A nanobody against a Pseudomonas viridiflava glycosyltransferase

The surface this nanobody covers consists of two helical stretches, a short loop and the beginning of a strand on a glycosyltransferase family 2 protein from Pseudomonas viridiflava. It mixes leucines, alanines and other nonpolar residues with polar and charged ones. All structures and binding outcomes described here are computed, and none has been measured.

Target sequence: RIEYLHPERPLVSIIITTHDQLAALERCVDSLLSNTSYLNYEVLIVDKASETPEAQAWFAAMGQLGTQKLRIFTLSETGSVATAQNMAAREARGDYLVMLSPHSIIH

Starting nanobody sequence: QVQLVESGGGLVQPGGRLRLSCAASGFTSNLRVMQWYRQSPGTERELVAAISISSGLTDYGDSVKGRFTISRDNAKTTVYLEMNSLKPEDTATYYCSAYDGLKRYWGRGTQVTVSS

Co-folded model of the target and the binder:
């Protein structure tokens, strides 16, 4: 038996929902991508109909990336956090889900 | 506005390498994504590589995956394209592009020619 010599690396889906809050979102995402030692993850960001031009531009620009590491979902109207989280959970590919606030900083 | 200046193009033999640079200047604070495109005469411009300015996430065209690497210098708003294992089909004018979510900017291009 050699299972403990080949540890499992399950995929983790990190779900972030936001409405506007671009400065917080950018810091959160940058900290996550820079500082997370566990590498087998994807990030799903649900835009709950952000209204500021800066947030809208950010989501449009990030949608131009084809990477599966960071996936953007834009809702047409602001809904509950739970509704956005449930939608993202249905799209998640991970074995585990992590719900992360856009105000979180990963150290 | 935003100005993009490419450099580093040239003539190289198959299997060779080149490093392209693109320096962005002007009102660059809103730029979100920078990209390399290429175009040969008689063809449409195609995406070669992209990088997110804030997060560093990258994407590549299928024909260059594993051979090309895009990177950036955060302090200077310069992006690079490291091109390895170059093939004759990589011959093209390479254009730097920047996108702020609303408007796309283009450089004038730099020529890369891969020929024996």
């Amino acid at each position: 038996r050699i299972e403990y010599l080949h540890p499992e690396r399950p995929l983790v889906s990190i779900i972030i929902t936001t409405h506007d809050q671009l400065a917080a979102l950018e810091r959160c995402v940058d900290s996550l991508l820079s500082n997370t030692s566990y590498l087998n993850y994807e990030v799903l960001i649900v835009d709950k109909a952000s209204e500021t031009p800066e947030a809208q531009a950010w989501f449009a620009a990030m949608g131009q990336l084809g990477t599966q590491k960071l996936r953007i979902f834009t809702l047409s109207e602001t809904g509950s956090v739970a509704t956005a989280q449930n939608m993202a959970a249905r799209e998640a590919r991970g074995d585990y889900l992590v719900m992360l606030s856009p105000h979180s900083i990963i150290h | 506005q935003v100005q993009l200046v490419e450099s580093g193009g040239g003539l190289v033999q198959p299997g060779g390498r080149l490093r392209l640079s693109c320096a962005a200047s002007g009102f660059t604070s809103n730029l979100r994504v920078m990209q390399w495109y290429r175009q040969s005469p008689g063809t449409e411009r195609e995406l070669v590589a992209a990088i997110s300015i804030s997060s560093g996430l990258t994407d590549y065209g299928d024909s260059v995956k594993g051979r090309f690497t895009i990177s950036r210098d955060n302090a200077k708003t310069t992006v690079y394209l490291e091109m390895n294992s170059l093939k004759p089909e990589d011959t093209a004018t390479y254009y730097c592009s920047a996108y702020d979510g609303l408007k796309r900017y283009w450089g004038r291009g730099t020529q890369v020619t891969v020929s024996s």

Residues are numbered sequentially along each chain, without an antibody numbering scheme. In the starting model, binder Arg32 in CDR1 forms a salt bridge with target Glu26 and rests against target Trp58 and Ala61, while binder Val33 also meets that alanine. In CDR2, binder Ser52, Leu57 and Asp59 cover target Leu33 and parts of the stretch from Met62 to Leu70. In CDR3, binder Tyr99 and Arg104 both reach target Gln64. Each candidate is made from, and compared with, the best design so far, called the working design.

The first candidate, Leu57Trp, is predicted to bind much more weakly. Binder Leu57 nestles among target Leu33, Leu65, Lys69 and Leu70, and with tryptophan there the nanobody cannot be placed reliably. The indole ring is hydrophobic but probably too bulky for this site, so leucine stays.

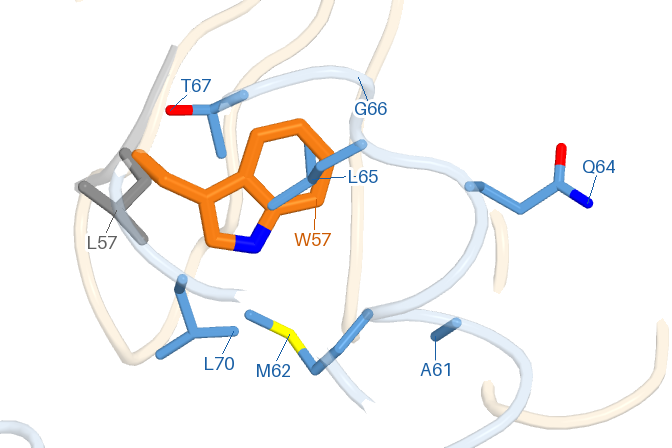
Leu57Trp laid onto the earlier pose, with the old side chain in gray, the new one in orange and target residues, including Met62, Leu65 and Leu70, in blue. These views use one predicted model apiece and draw its polar contacts as dashes; the discussion ignores those that don't recur across predictions.

With Asp59Glu, predicted binding is improved. The binder's aspartate lies against target Gly66, whereas glutamate meets Thr67 in the same loop. The charge is the same, so the extra methylene presumably gives a more suitable reach. Although binder Ser52 loses its close contact with target Met62, this candidate becomes the working design.

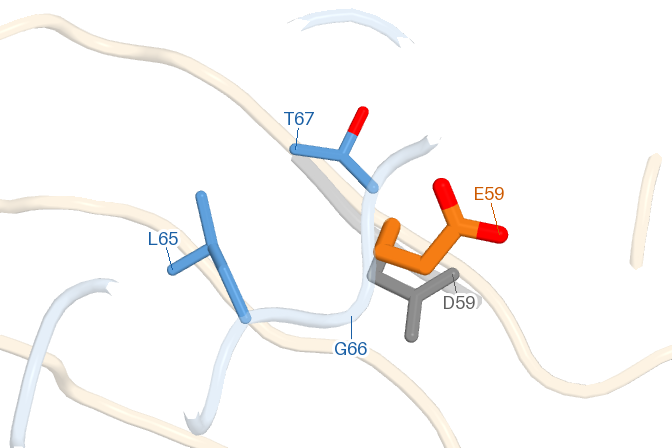
Asp59Glu beside target Leu65, Gly66 and Thr67.

Asp100Phe, in CDR3, sends computed binding sharply down. Binder Asp100 only grazes target Ala57, yet the mutant has no dependable binding position. So faint a contact does not explain the loss; the aspartate may help shape its own loop. The mutation is dropped.

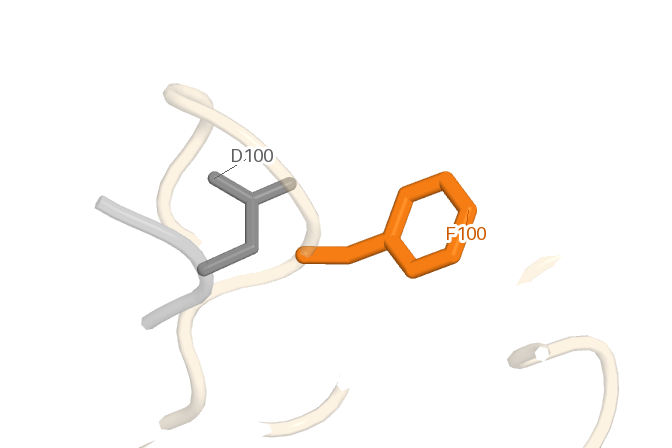
Asp100Phe laid onto the earlier pose, with no target residue close enough to be drawn.

Arg104Asn is predicted to destabilize the complex greatly. Binder Arg104 makes a hydrogen bond to target Gln64, and after the mutation the arrangement of the two proteins is uncertain. Asparagine can also donate hydrogen bonds, but it is probably too short to span this gap. Arginine is retained.

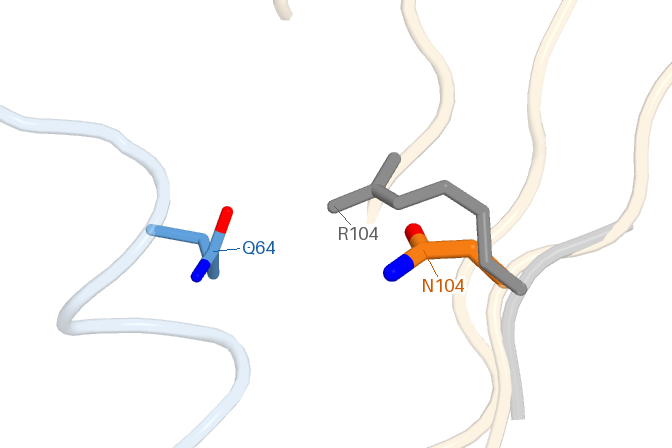
Arg104Asn overlaid on the earlier pose, next to target Gln64.

For Ser52Val, the modelled interface deteriorates severely. In the working design, binder Ser52 lightly brushes target Met62 and Leu65. These nonpolar neighbors might seem to invite valine, but no trustworthy complex emerges, perhaps because a branched side chain needs more room than there is. Serine remains.

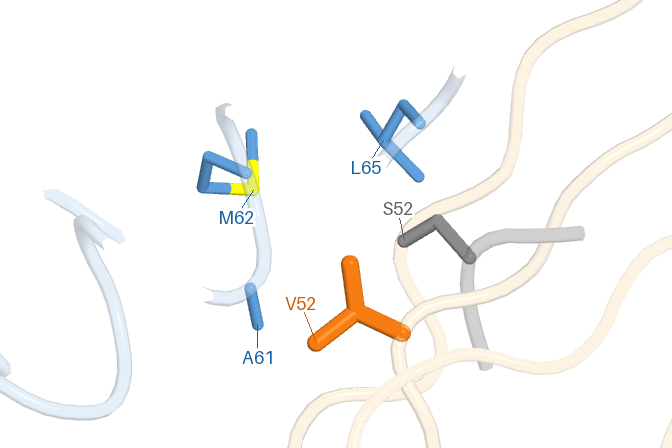
Ser52Val with target Ala61, Met62 and Leu65.

The Ser54Asp candidate is predicted to bind more weakly. Binder Ser54 sits at the fringe of target Glu26 and Asp30, and the aspartate version finds no well-defined placement. Repulsion between the new carboxylate and these acidic residues is a likely cause, and the candidate is set aside.

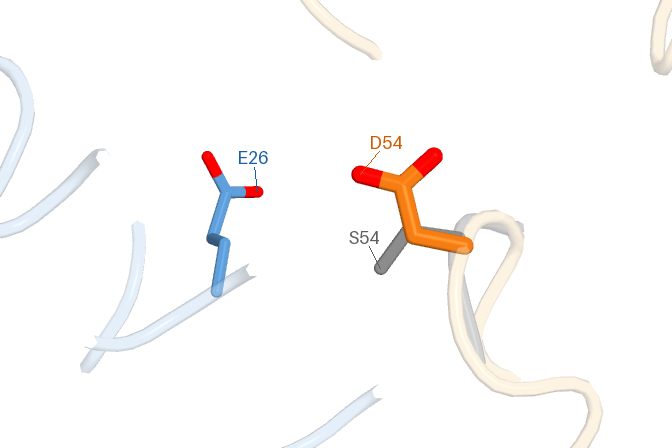
Ser54Asp superimposed on the earlier pose, near target Glu26.

Ala50Gly is predicted to bind much more tightly. Binder Ala50 has no consistent contact with the target, while glycine just reaches target Leu65, and binder Ser52 regains its close contact with target Met62. Removing a methyl group may let CDR2 settle more snugly against the helix, through either extra room or extra backbone freedom. The working design now carries Ala50Gly/Asp59Glu.

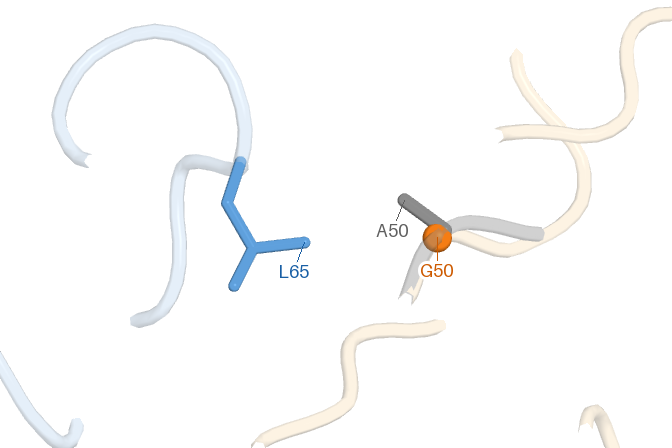
Ala50Gly beside target Leu65.

Gly101Phe greatly reduces predicted binding. Binder Gly101 skims target Ala57, Ala60 and Ala61, and phenylalanine leaves the binding mode unresolved. An alanine-rich helix face lets a partner's backbone come very close, which probably leaves no space for a ring. Glycine is kept.

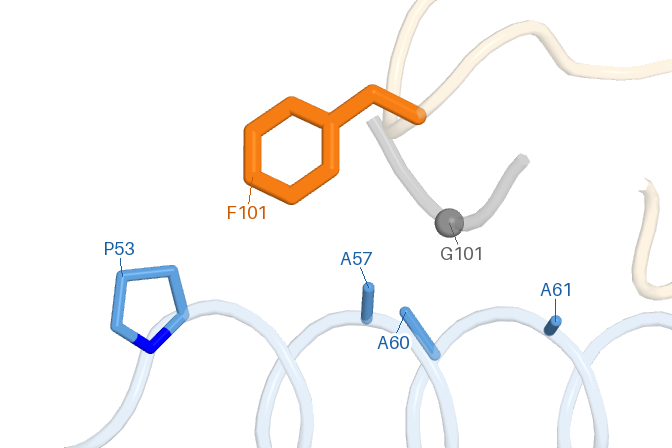
Gly101Phe laid onto the earlier pose, with target Pro53, Ala57, Ala60 and Ala61.

With Tyr99Asn, computed binding goes down steeply. Binder Tyr99 lies across target Ala60, Ala61 and Gln64, and asparagine exchanges that packing for a hydrogen bond to Gln64. The polar link apparently cannot make up for the broad cover an aromatic ring gives the helix, so tyrosine stays.

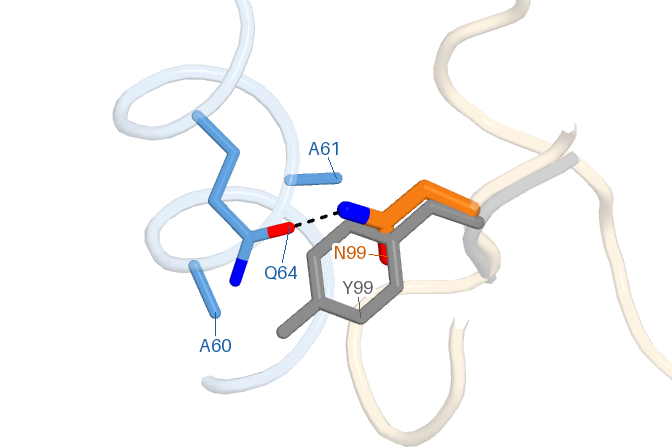
Tyr99Asn facing target Ala60, Ala61 and Gln64.

Gly101Tyr is predicted to destabilize the complex strongly and is discarded. The binder glycine's light contact with target Ala57, Ala60 and Ala61 gives way to a model with no reliable docking position. As with phenylalanine, size is the likely problem, and a hydroxyl on the ring does nothing to relieve it.

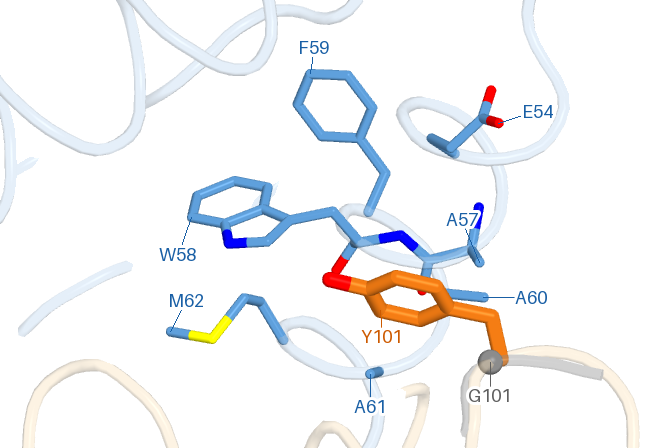
Gly101Tyr overlaid on the earlier pose, with target Glu54 and the stretch from Ala57 to Met62.

Thr58Leu reduces predicted binding. Both the old and the new binder residue make only marginal contact with target Thr67, so the contacts do not explain the difference. Threonine may suit the local backbone better, and it remains in the working design.

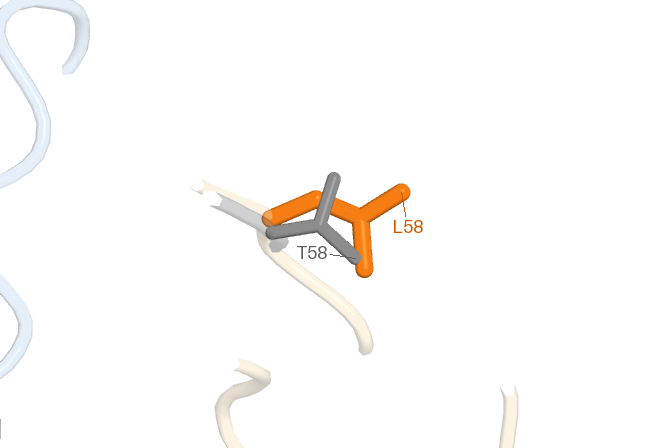
Thr58Leu, with no target residue near enough to be drawn.

The Gly101Ile candidate is predicted to bind far more weakly and is not kept. Where the binder's glycine fits lightly against target Ala57, Ala60 and Ala61, isoleucine yields no convincing complex. An aliphatic side chain thus fares like the aromatic ones, suggesting that the position needs glycine's small size or its flexibility.

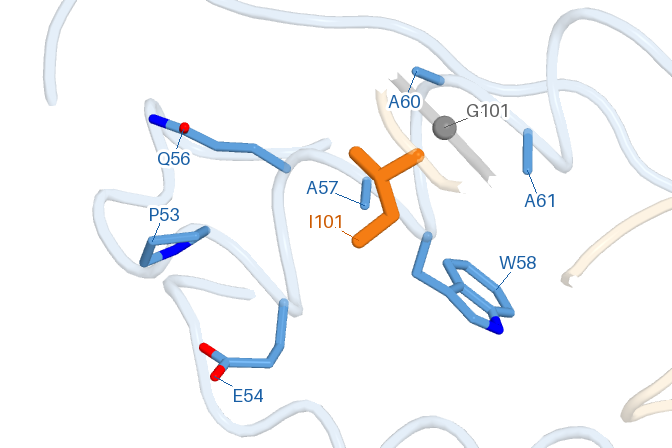
Gly101Ile superimposed on the earlier pose, with target residues including Glu54, Ala57, Trp58 and Ala61.

With Leu57Arg, the modelled interface deteriorates greatly. Binder Leu57 at this stage rests against target Leu33, Lys69 and Leu70, while the arginine version cannot be positioned with any certainty. A positive charge is probably costly among leucines and beside a lysine. Together with the tryptophan result, this points to a need for a medium-sized nonpolar residue, and leucine is retained.

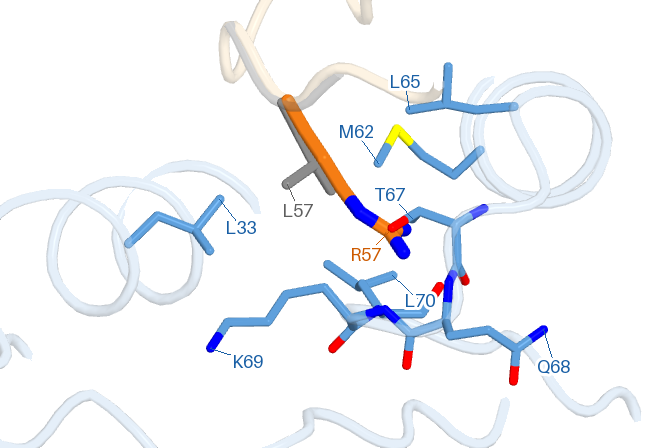
Leu57Arg laid onto the earlier pose, with target residues including Leu33, Leu65, Lys69 and Leu70.

Ser54Asp comes up again, now alongside binder Gly50, and predicted binding is greatly reduced. The binder's serine here only approaches target Glu26, and aspartate once more leaves the complex ill-defined. Charge repulsion fits both attempts, though the contacts do not explain why this loss is larger. Serine stays.

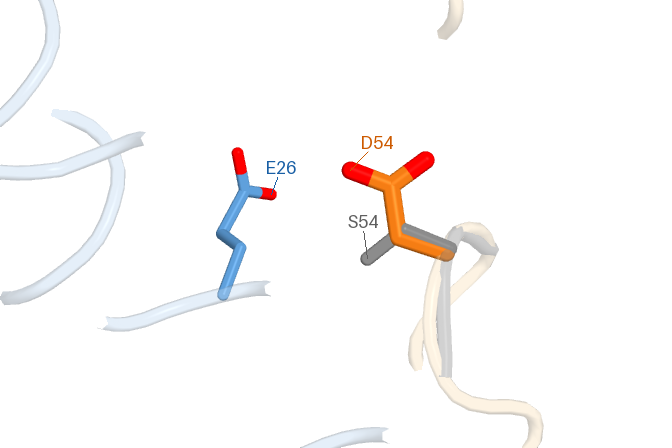
Ser54Asp overlaid on the earlier pose, beside target Glu26.

Ser55Asn is predicted to stabilize the complex. Binder Ser55 scarcely reaches target Leu33, whereas asparagine sits firmly against it. The somewhat larger side chain seems to fill a gap while staying polar and uncharged, which may suit a spot near the target's acidic residues. The mutation joins the working design.

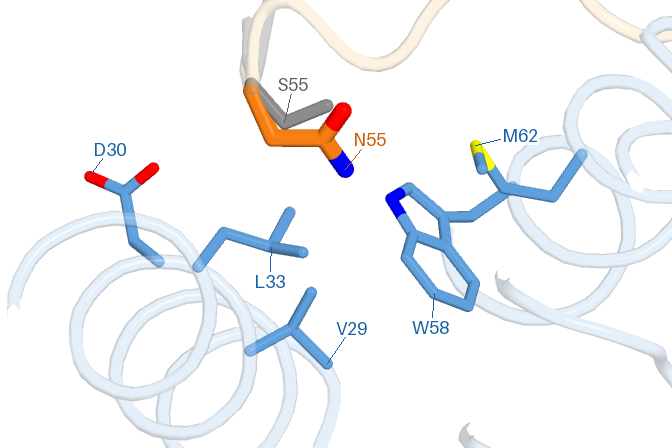
Ser55Asn with target Val29, Asp30, Leu33, Trp58 and Met62.

With Gly50Ser, computed binding goes down by a wide margin. Binder Gly50 is just within reach of target Leu65, and with serine the model no longer settles on a clear placement. Both alanine and serine fare much worse than glycine, so even a small side chain seems to be in the way. Glycine remains.

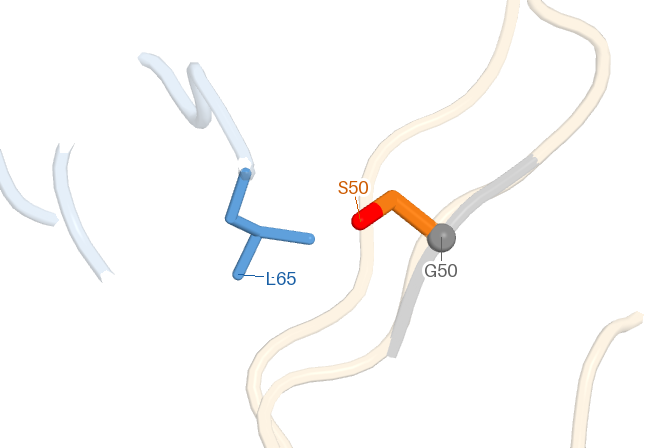
Gly50Ser superimposed on the earlier pose, next to target Leu65.

Tyr99Arg is predicted to bind much more weakly and is set aside. The binder's tyrosine covers target Ala60, Ala61 and Gln64, but arginine gives no credible bound arrangement. Although it is large, a flexible, charged side chain is probably a poor substitute for a flat ring on this uncharged patch.

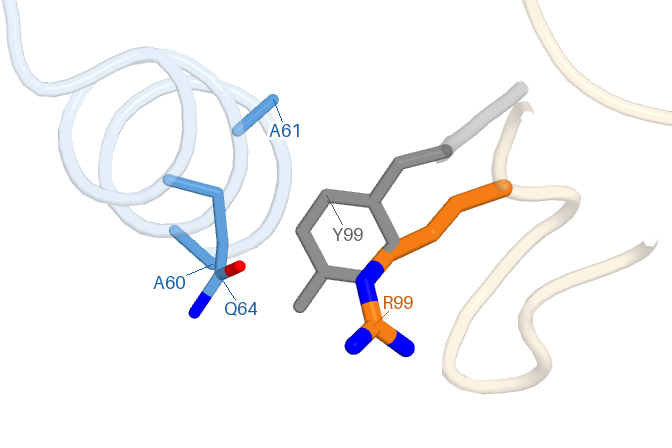
Tyr99Arg laid onto the earlier pose, with target Ala60, Ala61 and Gln64.

For Tyr99Thr, predicted binding is reduced. Threonine forms a hydrogen bond to target Gln64 but gives up the ring's packing against target Ala60, Ala61 and Gln64, and binder Arg32 loses its contact with target Ala57. Lost coverage is again the likely cause, although the contacts leave unclear why threonine costs less than asparagine. Tyrosine is kept.

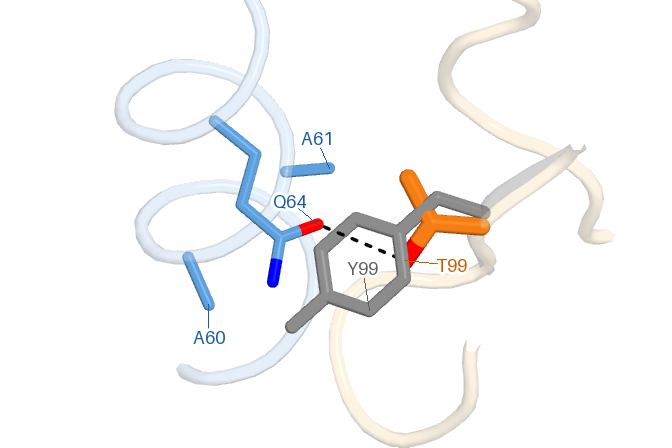
Tyr99Thr beside target Ala60, Ala61 and Gln64.

The best design overall is Ala50Gly/Ser55Asn/Asp59Glu. It is predicted to bind much more tightly than the starting nanobody, and its interface is modelled with confidence.

Final nanobody sequence: QVQLVESGGGLVQPGGRLRLSCAASGFTSNLRVMQWYRQSPGTERELVAGISISNGLTEYGDSVKGRFTISRDNAKTTVYLEMNSLKPEDTATYYCSAYDGLKRYWGRGTQVTVSS

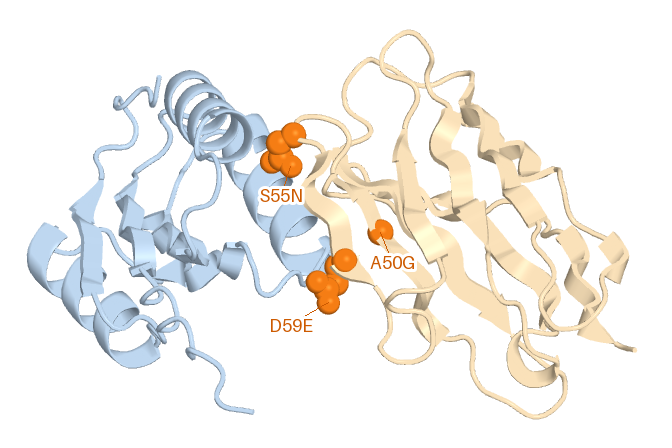
The whole final complex, with the target in pale blue, the binder in pale orange and the Ala50Gly/Ser55Asn/Asp59Glu changes as orange spheres.

On this target, the predictions favor close, largely nonpolar coverage of the helix that includes Ala57 through Leu65. In the final model, binder Arg32 lies against target Ala57, Trp58 and Ala61, without its initial salt bridge, and binder Val33 meets target Ala61 and Leu65. Binder Tyr99 spans target Ala60, Ala61 and Gln64, where its ring is preferred to every replacement tried. Target Gln64 also anchors hydrogen bonds from binder Arg104, whose length appears to matter, and, through its backbone, from binder Gln35. Binder positions 32, 33 and 35 are never varied, so their preferences are untested.

Along CDR2, the predictions favor small adjustments of fit. The binder does best with glycine at 50, a small serine at 52 against target Met62, and asparagine at 55 against target Leu33. A medium-sized hydrophobic leucine at binder position 57 suits target Leu33, Thr67, Lys69 and Leu70. Target Thr67 is also met by the longer glutamate at binder position 59 and by a backbone hydrogen bond from binder Thr58, which is preferred to leucine.

The predictions argue against adding bulk at binder positions 50, 52 and 101, placing a negative charge at 54 near target Glu26, putting tryptophan or arginine at binder position 57, and replacing binder Asp100 with phenylalanine. Several of these residues hardly contact the target, so a light contact should not be taken to mean there is room to spare.